Learning what a Vibrio phage tail assembly protein asks of a small binder

The target is a phage tail assembly protein from Vibrio; the sequence shown may be one domain of it.

Target: MSETQKFKTEEKIRLAFPYEHNGEQITELVMRRPKVRDQIKLKGKCGTAHQPKVKQGSKEFYDNFDRDVEMFSMLCDVPVDLFYAMDNGDYTKCSSAYMELSQPCSVTTSET

Starting binder: SIFFYMYESYKKIFKKSRDRKVRRAIRKADRLIDEMKAVAASDKYKSDDARDAAYMALMMQFQQEVLILMYAAKALQ

Predicted starting complex, target first:
Amino acid sequence: MSETQKFKTEEKIRLAFPYEHNGEQITELVMRRPKVRDQIKLKGKCGTAHQPKVKQGSKEFYDNFDRDVEMFSMLCDVPVDLFYAMDNGDYTKCSSAYMELSQPCSVTTSET
Amino acid sequence: SIFFYMYESYKKIFKKSRDRKVRRAIRKADRLIDEMKAVAASDKYKSDDARDAAYMALMMQFQQEVLILMYAAKALQ
């Protein structure tokens, strides 16, 4: 069964608008494929996807949009502030990468 | 969530499309949204974790349909 191929385990995201962090310019991100432990950590921090945690005095930190940002921050190993400051176009690239990395593993062939 | 916003954008782009793959993806995505709403509101689950697992399974399927629309939109360019 040598035809089986692993799906892409990470994806590079080139930022059109670099982010300055600790005196460095971040011009690209590397997002890794999510694991079950990432989902468990996210649920503990932000609550369930259908009903995110409401923090006392601040609801917005834990809504579904903030939940997505926490996941991206975890998968790219960068601070959440990067995503909150990010251009919407670059953020869409991150969302697209997440969807691609989250696909079920399948055999990749050159026929298509 | 950004995925719902992306979906609504693609739905507008493809409002009048007759492409079979696109129409199928839209029908599936709309059904999955309804199912997610039903799961979130249902009292049949023994725990919040069980409800969330069902919800997340639907969300993952929804994201696959959005991805199909994204690739179809890129093909227009």

All structures and binding effects here were computed with a model, not measured at the bench.

Problem 1. The template, meaning the best design so far, is at first the starting binder. Its Arg51, on helix 3, packs on the target's His50, and its Met70, further along that helix, packs on the target's Ser96. A colleague thinks the Arg51Ser + Met70Thr mutant binds more poorly than the template. Is that the prediction?

Solution. Yes, your colleague is right: predicted binding is far weaker, and the template stays. Ser51 still packs on His50 and hydrogen-bonds to it, but Thr70 only grazes Ser96 and Met99. The loss of a long hydrophobic side chain at 70 is a likely reason, though the edits were made together.

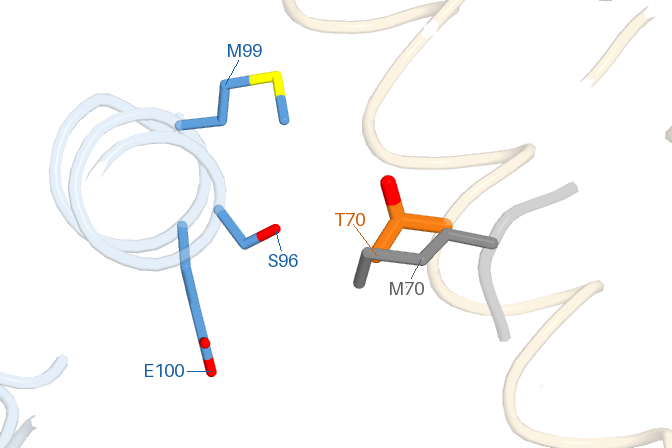
Met70Thr in close-up, with the old side chain in gray, the new one in orange and the target's Ser96, Met99 and Glu100 in blue. In every panel, a dashed line is a polar contact in that particular model; some don't hold up in repeat predictions, and the text doesn't count them.

Problem 2. On helix 1, the binder's Ile2 packs on the target's Phe65, Tyr91 and Ser95, while its backbone hydrogen-bonds to Asp68. Met6, one turn on, packs on Met99. In what direction, if any, would Ile2Phe + Met6Arg move predicted binding?

Solution. Upward: the mutant is predicted to bind better and becomes the template. Phe2 keeps all of Ile2's contacts. Arg6 gives up Met99 and hydrogen-bonds instead to Ser95, Ser96 and the backbone of Thr92. A polar, charged side chain probably suits this hydroxyl-rich patch, but the pair doesn't show which edit matters more.

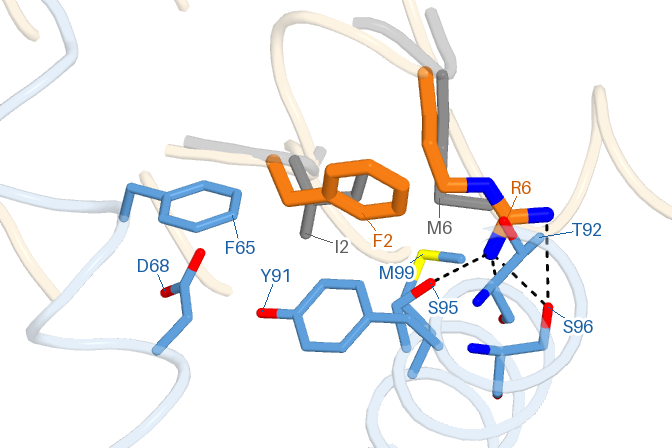
Ile2Phe and Met6Arg in close-up, with the target's Phe65, Asp68, Tyr91, Thr92, Ser95, Ser96 and Met99.

Problem 3. In the new template, the binder's Phe3 packs on the target's Phe72, Ser95, Tyr98 and Met99, and Arg51 still packs on His50. Does predicted binding survive Phe3Leu + Arg51Gln intact?

Solution. Yes, and it is predicted to improve, so both edits are carried forward. Leu3 keeps only Met99, but neighboring Phe2 now packs on Asp68, Phe72 and Tyr98 as well. Gln51 packs on His50 and adds a hydrogen bond to it. Perhaps the smaller Leu3 leaves Phe2 more room; the share due to Gln51 is unknown.

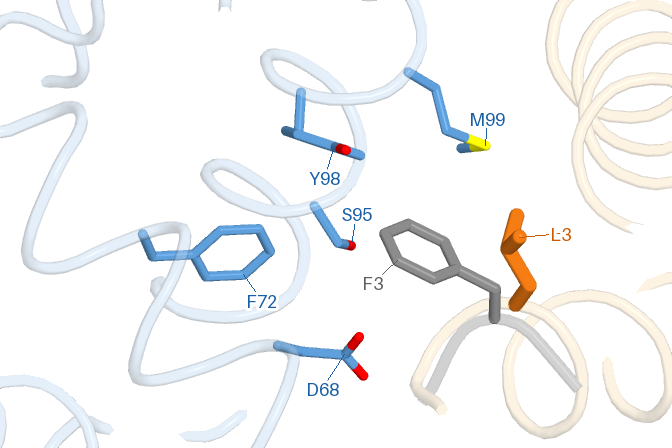
Phe3Leu in close-up, with the target's Asp68, Phe72, Ser95, Tyr98 and Met99.

Problem 4. Two helix 3 residues change next. The binder's Tyr55 packs on the target's Ala49 and His50. Gln63 packs on Met99, hydrogen-bonds to that residue's backbone, and hydrogen-bonds to Ser102. Is a colleague right that the Tyr55Leu + Gln63Arg mutant is predicted to bind more poorly than the template?

Solution. Yes, and by a large margin; the template is unchanged. The model can't place this mutant on the target with any confidence, so there are no new contacts to interpret and the cause stays open.

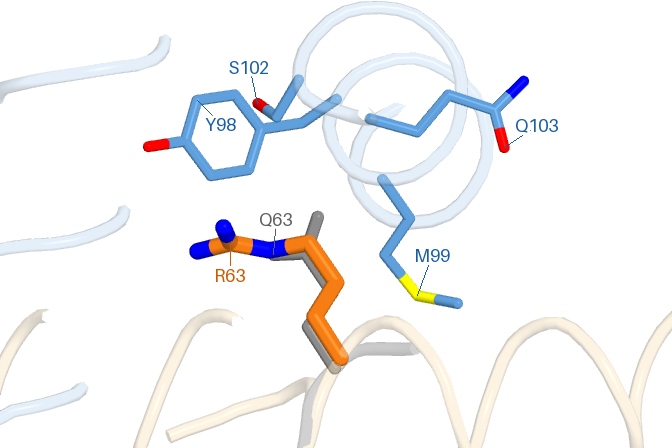
Gln63Arg in close-up, with the target's Tyr98, Met99, Ser102 and Gln103.

Problem 5. Gln51 packs on and hydrogen-bonds to the target's His50; Gln63 has the Met99 and Ser102 contacts just described. Which way, if any, would Gln51Arg + Gln63Tyr shift predicted binding?

Solution. Downward, and far: the template holds. Arg51 keeps both the packing and the hydrogen bond at His50. Tyr63 merely packs on Ser102, losing both of Gln63's hydrogen bonds, and the binder's Tyr71 loses its hydrogen bond to Glu100. The bulkier ring at 63 may be a poor replacement for Gln.

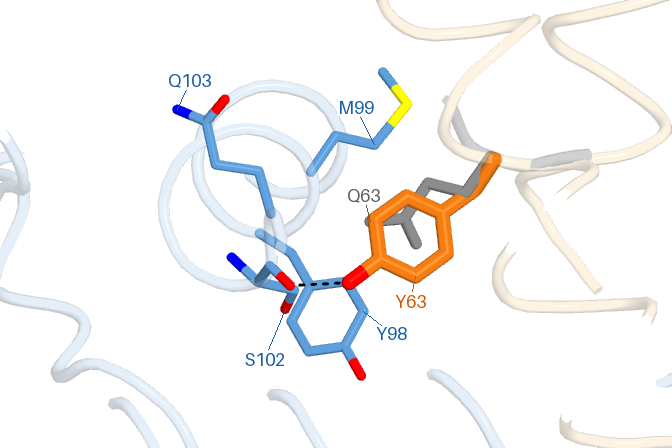
Gln63Tyr in close-up, with the target's Tyr98, Met99, Ser102 and Gln103.

Problem 6. The binder's Arg6 packs on the target's Thr92 and hydrogen-bonds to its backbone and to Ser95 and Ser96. Gln63 is as before. Does predicted binding survive Arg6Asp + Gln63Met intact?

Solution. No, it is predicted to weaken greatly, and the template remains. Asp6 keeps only a hydrogen bond to Ser95. Met63 packs on Tyr98, Met99 and Ser102, without Gln63's hydrogen bonds. Asp is much shorter than Arg and opposite in charge, which may explain what is lost at position 6.

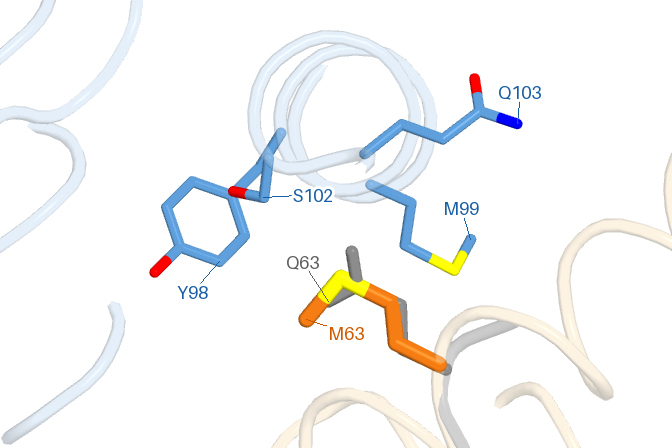
Gln63Met in close-up, with the target's Tyr98, Met99, Ser102 and Gln103.

Problem 7. On helix 3, the binder's Asp52 packs on the target's Thr48 and hydrogen-bonds to the backbone of Ala49, while Val66 packs on Met99. My colleague expects the Asp52Thr + Val66Trp mutant to bind less well than the template. Does the model agree?

Solution. It does: predicted binding is far weaker, and the template stays. Again the model finds no trustworthy placement, so the contacts can't say whether the lost charge at 52 or the added bulk at 66 is to blame.

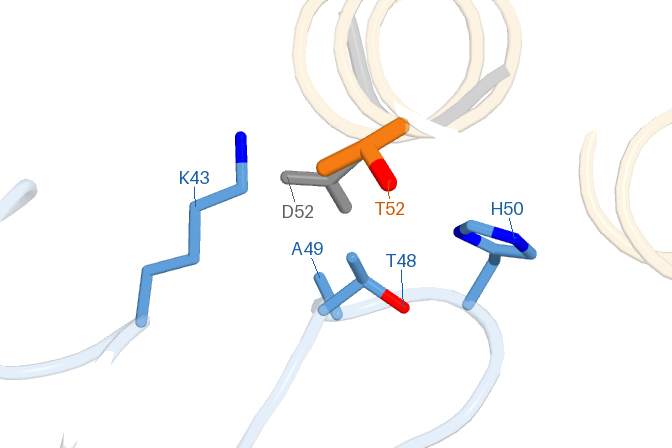
Asp52Thr in close-up, with the variant laid onto the earlier design's pose and the target's Lys43, Thr48, Ala49 and His50.

Problem 8. Ser1, in the loop that opens the binder, shares a backbone-to-backbone hydrogen bond with the target's Asn64. Arg6 holds its Thr92, Ser95 and Ser96 contacts. In what direction, if any, would Ser1Leu + Arg6Thr move predicted binding?

Solution. Downward, by a large step, so the template is kept. Leu1 packs on Asp68 and its backbone hydrogen-bonds there, while Phe2 loses its packing on Asp68, Phe72 and Ser95. Thr6 hardly meets Ser95 and Met99, probably because it is too short to replace Arg.

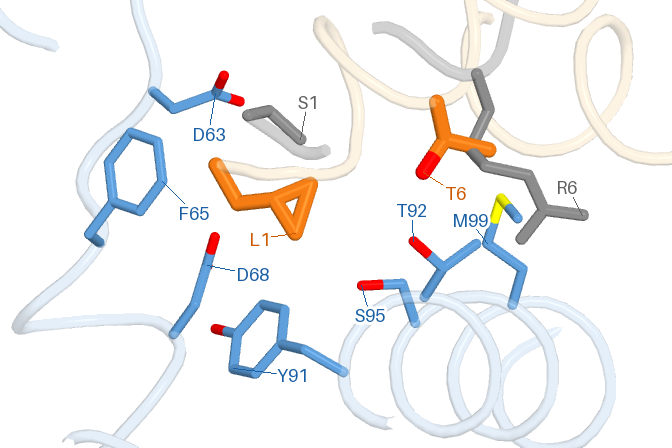
Ser1Leu and Arg6Thr in close-up, with the target's Asp63, Phe65, Asp68, Tyr91, Thr92, Ser95 and Met99.

Problem 9. The binder's Phe2 packs on the target's Phe65, Asp68, Phe72, Ser95, Tyr98 and Met99, and its backbone hydrogen-bonds to Asp68. Leu3 packs on Met99. Does predicted binding come through Phe2Trp + Leu3Val intact?

Solution. No, it is predicted to weaken, and the template stands. Trp2 keeps the backbone hydrogen bond but packs only on Phe65 and Tyr91. Val3 has slight contact with Met99, and Gln63 loses both its hydrogen bonds. Trp may simply be too large for the place Phe2 fills.

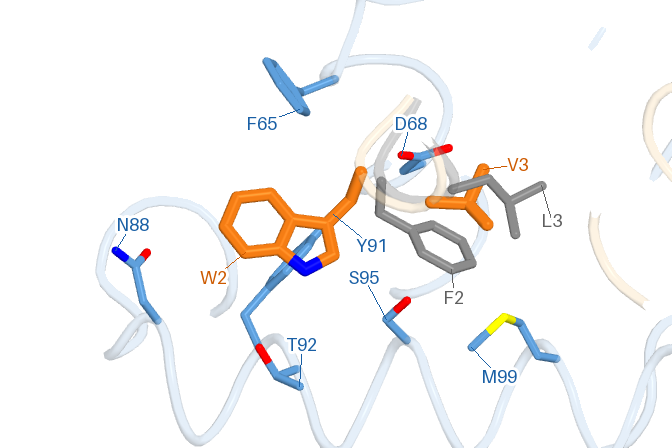
Phe2Trp and Leu3Val in close-up, with the target's Phe65, Asp68, Asn88, Tyr91, Thr92, Ser95 and Met99.

Problem 10. Leu3 packs on the target's Met99; Gln64, on helix 3, makes only light contact with Gln103 and Pro104. Is it true, as my colleague thinks, that the Leu3Tyr + Gln64Asp mutant is predicted to bind more poorly than the template?

Solution. Yes, it is predicted to be weaker, and nothing is carried forward. Tyr3 packs on both Tyr98 and Met99, and Asp64 just grazes Pro104. Meanwhile Gln63 loses its packing on Met99 and its hydrogen bond to that backbone. The larger Tyr3 may gain its own contacts at a neighbor's expense.

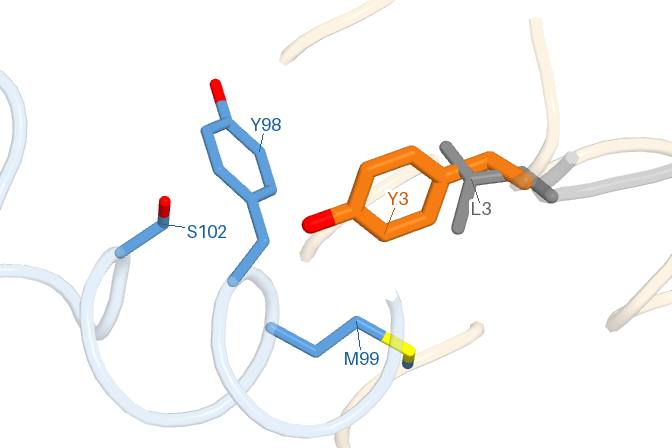
Leu3Tyr in close-up, with the target's Tyr98, Met99 and Ser102.

Problem 11. The binder's Tyr5, on helix 1, packs on the target's Phe65. Asp52 packs on Thr48 and hydrogen-bonds to the backbone of Ala49. Which way, if any, would Tyr5Met + Asp52Met move predicted binding?

Solution. Downward, and far; the template is unchanged. Met5 still packs on Phe65, but Met52 has only a faint contact with Gly47. Gln51 also loses His50 altogether. Met's side chain can't supply the charge or the hydrogen bond that Asp52 offers, a likely part of the loss.

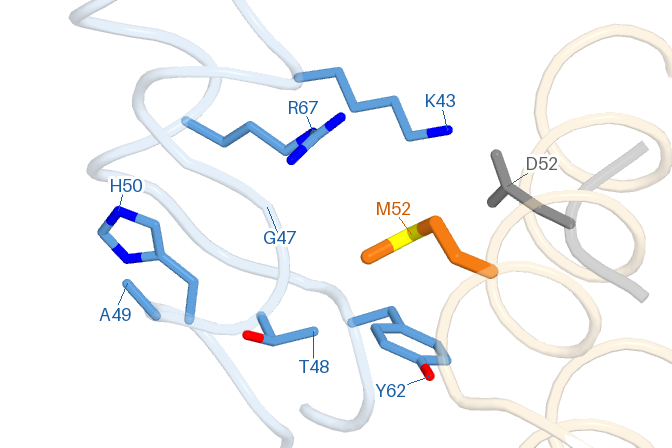
Asp52Met in close-up, with the target's Lys43, Gly47, Thr48, Ala49, His50, Tyr62 and Arg67.

Problem 12. Ser1 has its backbone hydrogen bond with the target's Asn64, and Ala40, on helix 2, lightly touches His50. Does predicted binding survive Ser1Leu + Ala40Leu intact?

Solution. No, it is predicted to drop sharply, so the template stays. Leu40 gains packing on His50 and Phe61. Leu1 packs on Asp68 and hydrogen-bonds to it through its backbone, whereas Phe2 loses that same backbone bond and its packing on Asp68 and Phe72. The bulk of Leu1 may displace Phe2.

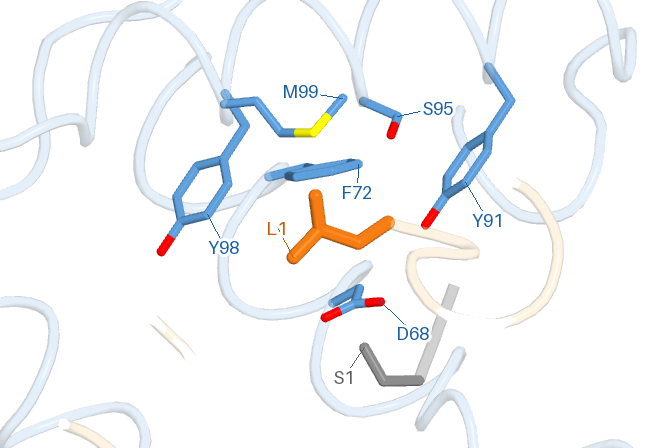
Ser1Leu in close-up, with the old binder laid onto the new pose and the target's Asp68, Phe72, Tyr91, Ser95, Tyr98 and Met99.

Problem 13. Tyr5 packs on the target's Phe65, and Gln63 has its packing and hydrogen bonds at Met99 and Ser102. A colleague believes the Tyr5His + Gln63Met mutant binds more poorly than the template. Does the prediction bear this out?

Solution. No, predicted binding is comparable, and the template is retained. His5 has no lasting contact with the target. Met63 packs on Tyr98 and Met99, and this hydrophobic contact may offset the lost hydrogen bonds.

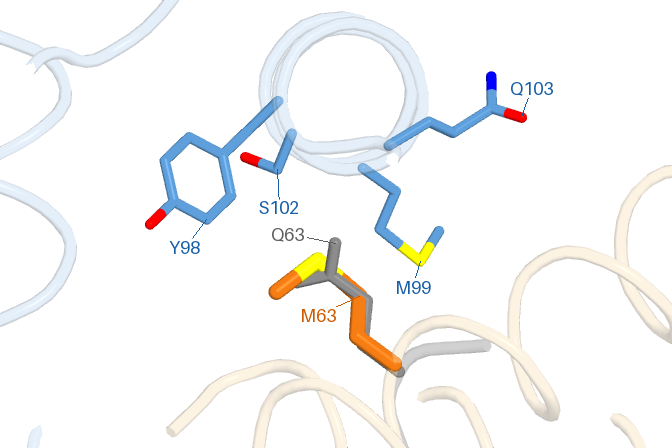
Gln63Met in close-up, with the target's Tyr98, Met99, Ser102 and Gln103.

Problem 14. Phe2 has its broad packing, from the target's Phe65 to Met99, and its backbone hydrogen bond to Asp68. Ala40 lightly touches His50. In what direction, if any, would Phe2Val + Ala40His move predicted binding?

Solution. Downward: the mutant is predicted to be weaker, and the template holds. Val2 keeps the backbone hydrogen bond but packs only on Phe65 and Tyr91. His40 hydrogen-bonds to the backbone of His50 and packs on Phe61, without rescuing the design. Val is probably too small to cover what Phe2 covers.

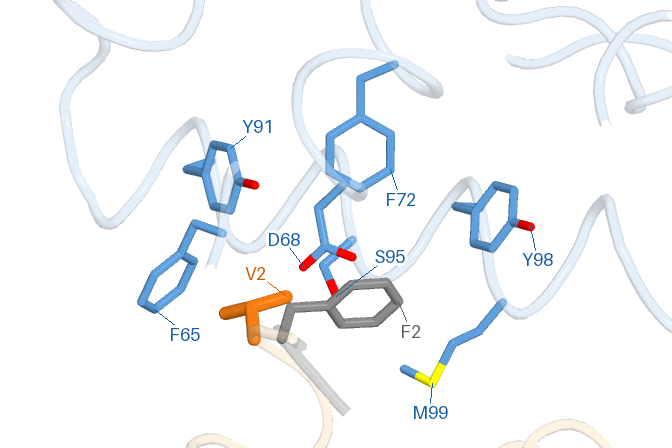
Phe2Val in close-up, with the target's Phe65, Asp68, Phe72, Tyr91, Ser95, Tyr98 and Met99.

Problem 15. Arg6 has its contacts with the target's Thr92, Ser95 and Ser96. Asp48, at helix 3, lightly touches Thr48, His50 and Gln51. Does predicted binding survive Arg6Tyr + Asp48Ser intact?

Solution. No, it is predicted to weaken, and the template remains. Tyr6 packs on Thr92 and Ser95 and hydrogen-bonds to Thr92, but loses Ser96. Ser48 still touches Thr48 and His50 only lightly. Tyr6 lacks Arg's charge and makes fewer hydrogen bonds, which may account for the loss.

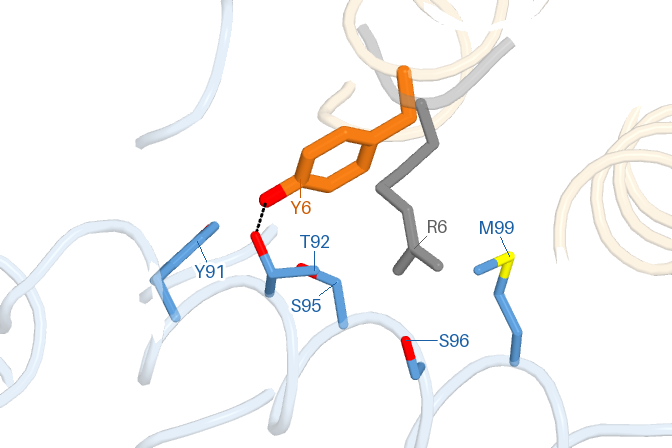
Arg6Tyr in close-up, with the target's Tyr91, Thr92, Ser95, Ser96 and Met99.

Problem 16. Ser1 has its backbone hydrogen bond with the target's Asn64, and Asp48 has the same light contacts as before. Is my colleague right to think the Ser1Phe + Asp48Glu mutant is predicted to bind more poorly than the template?

Solution. Yes, far more poorly, so the template is kept. Glu48 touches what Asp48 touched. Phe1 only brushes Asp63 and Phe65, while Phe2 loses its backbone hydrogen bond to Asp68 and its packing on Tyr98 and Met99. A large ring at position 1 probably disturbs Phe2.

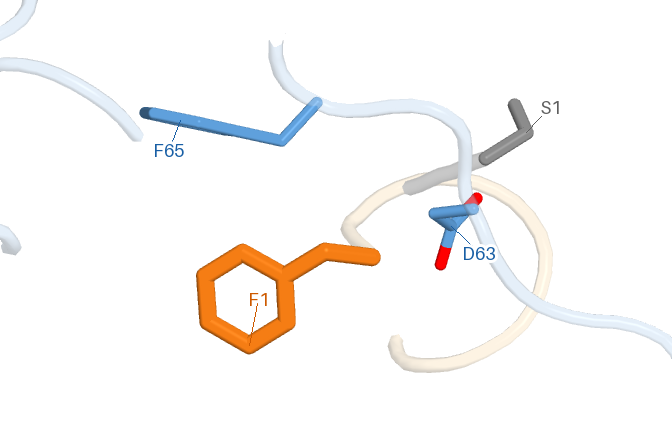
Ser1Phe in close-up, with the old binder laid onto the new pose and the target's Asp63 and Phe65.

Problem 17. Tyr55 packs on the target's Ala49 and His50; Gln63 has its contacts with Met99 and Ser102. Which way, if any, would Tyr55Arg + Gln63Gly move predicted binding?

Solution. Downward, by a large step, and the template stays. Arg55 hydrogen-bonds to the backbone of His50 but no longer packs there. Gly63, with no side chain, has no steady contact, and Met56 and Met60 lose their packing on Ala49 and Pro104. Lost packing surface is a plausible reason.

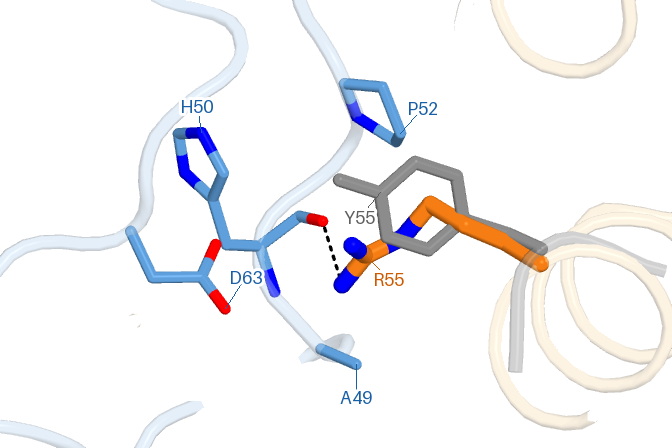
Tyr55Arg in close-up, with the target's Ala49, His50, Pro52 and Asp63.

The best design is therefore the template set by Ile2Phe + Met6Arg and then Phe3Leu + Arg51Gln, and it is predicted to bind far better than the starting binder.

Final binder: SFLFYRYESYKKIFKKSRDRKVRRAIRKADRLIDEMKAVAASDKYKSDDAQDAAYMALMMQFQQEVLILMYAAKALQ

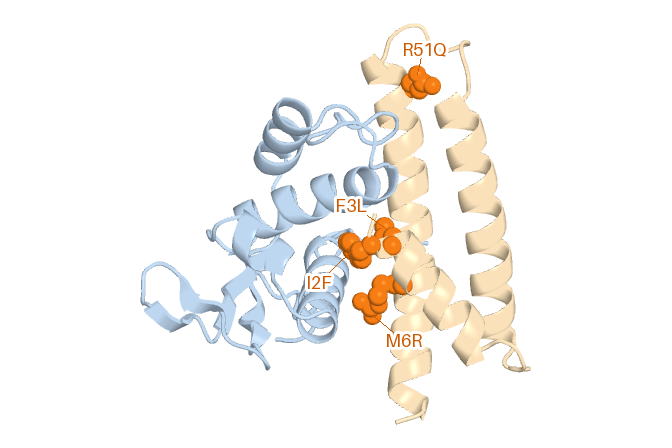
The whole final complex, with the target in pale blue, the binder in pale orange and the side chains that differ from the start as orange spheres.

What does this target want from a binder? The predictions favor Phe at position 2, set among Phe65, Phe72, Tyr98 and Met99; mutants with Trp or Val there lose much of that packing. They favor a small Ser at position 1, since every mutant with Leu or Phe there falls far behind and disturbs Phe2. Position 3 seems to want a mid-sized hydrophobic residue, Leu rather than Val or Tyr. Position 6 wants a long, positively charged Arg for Thr92, Ser95 and Ser96; Asp, Thr and Tyr all appear in weaker mutants.

On helix 3, keep Asp52 for Thr48 and Ala49, and Tyr55 for Ala49 and His50. Gln suits position 51, though Arg makes similar contacts. Gln63 is best kept, with Met a possible stand-in, while Arg, Tyr and Gly appear only in much weaker mutants. Val66 and Met70 are also safer left alone, each on the evidence of one pair. Asp49, which forms a salt bridge with Lys43, was never varied. Because every mutant carries two edits, these are leanings to test one residue at a time.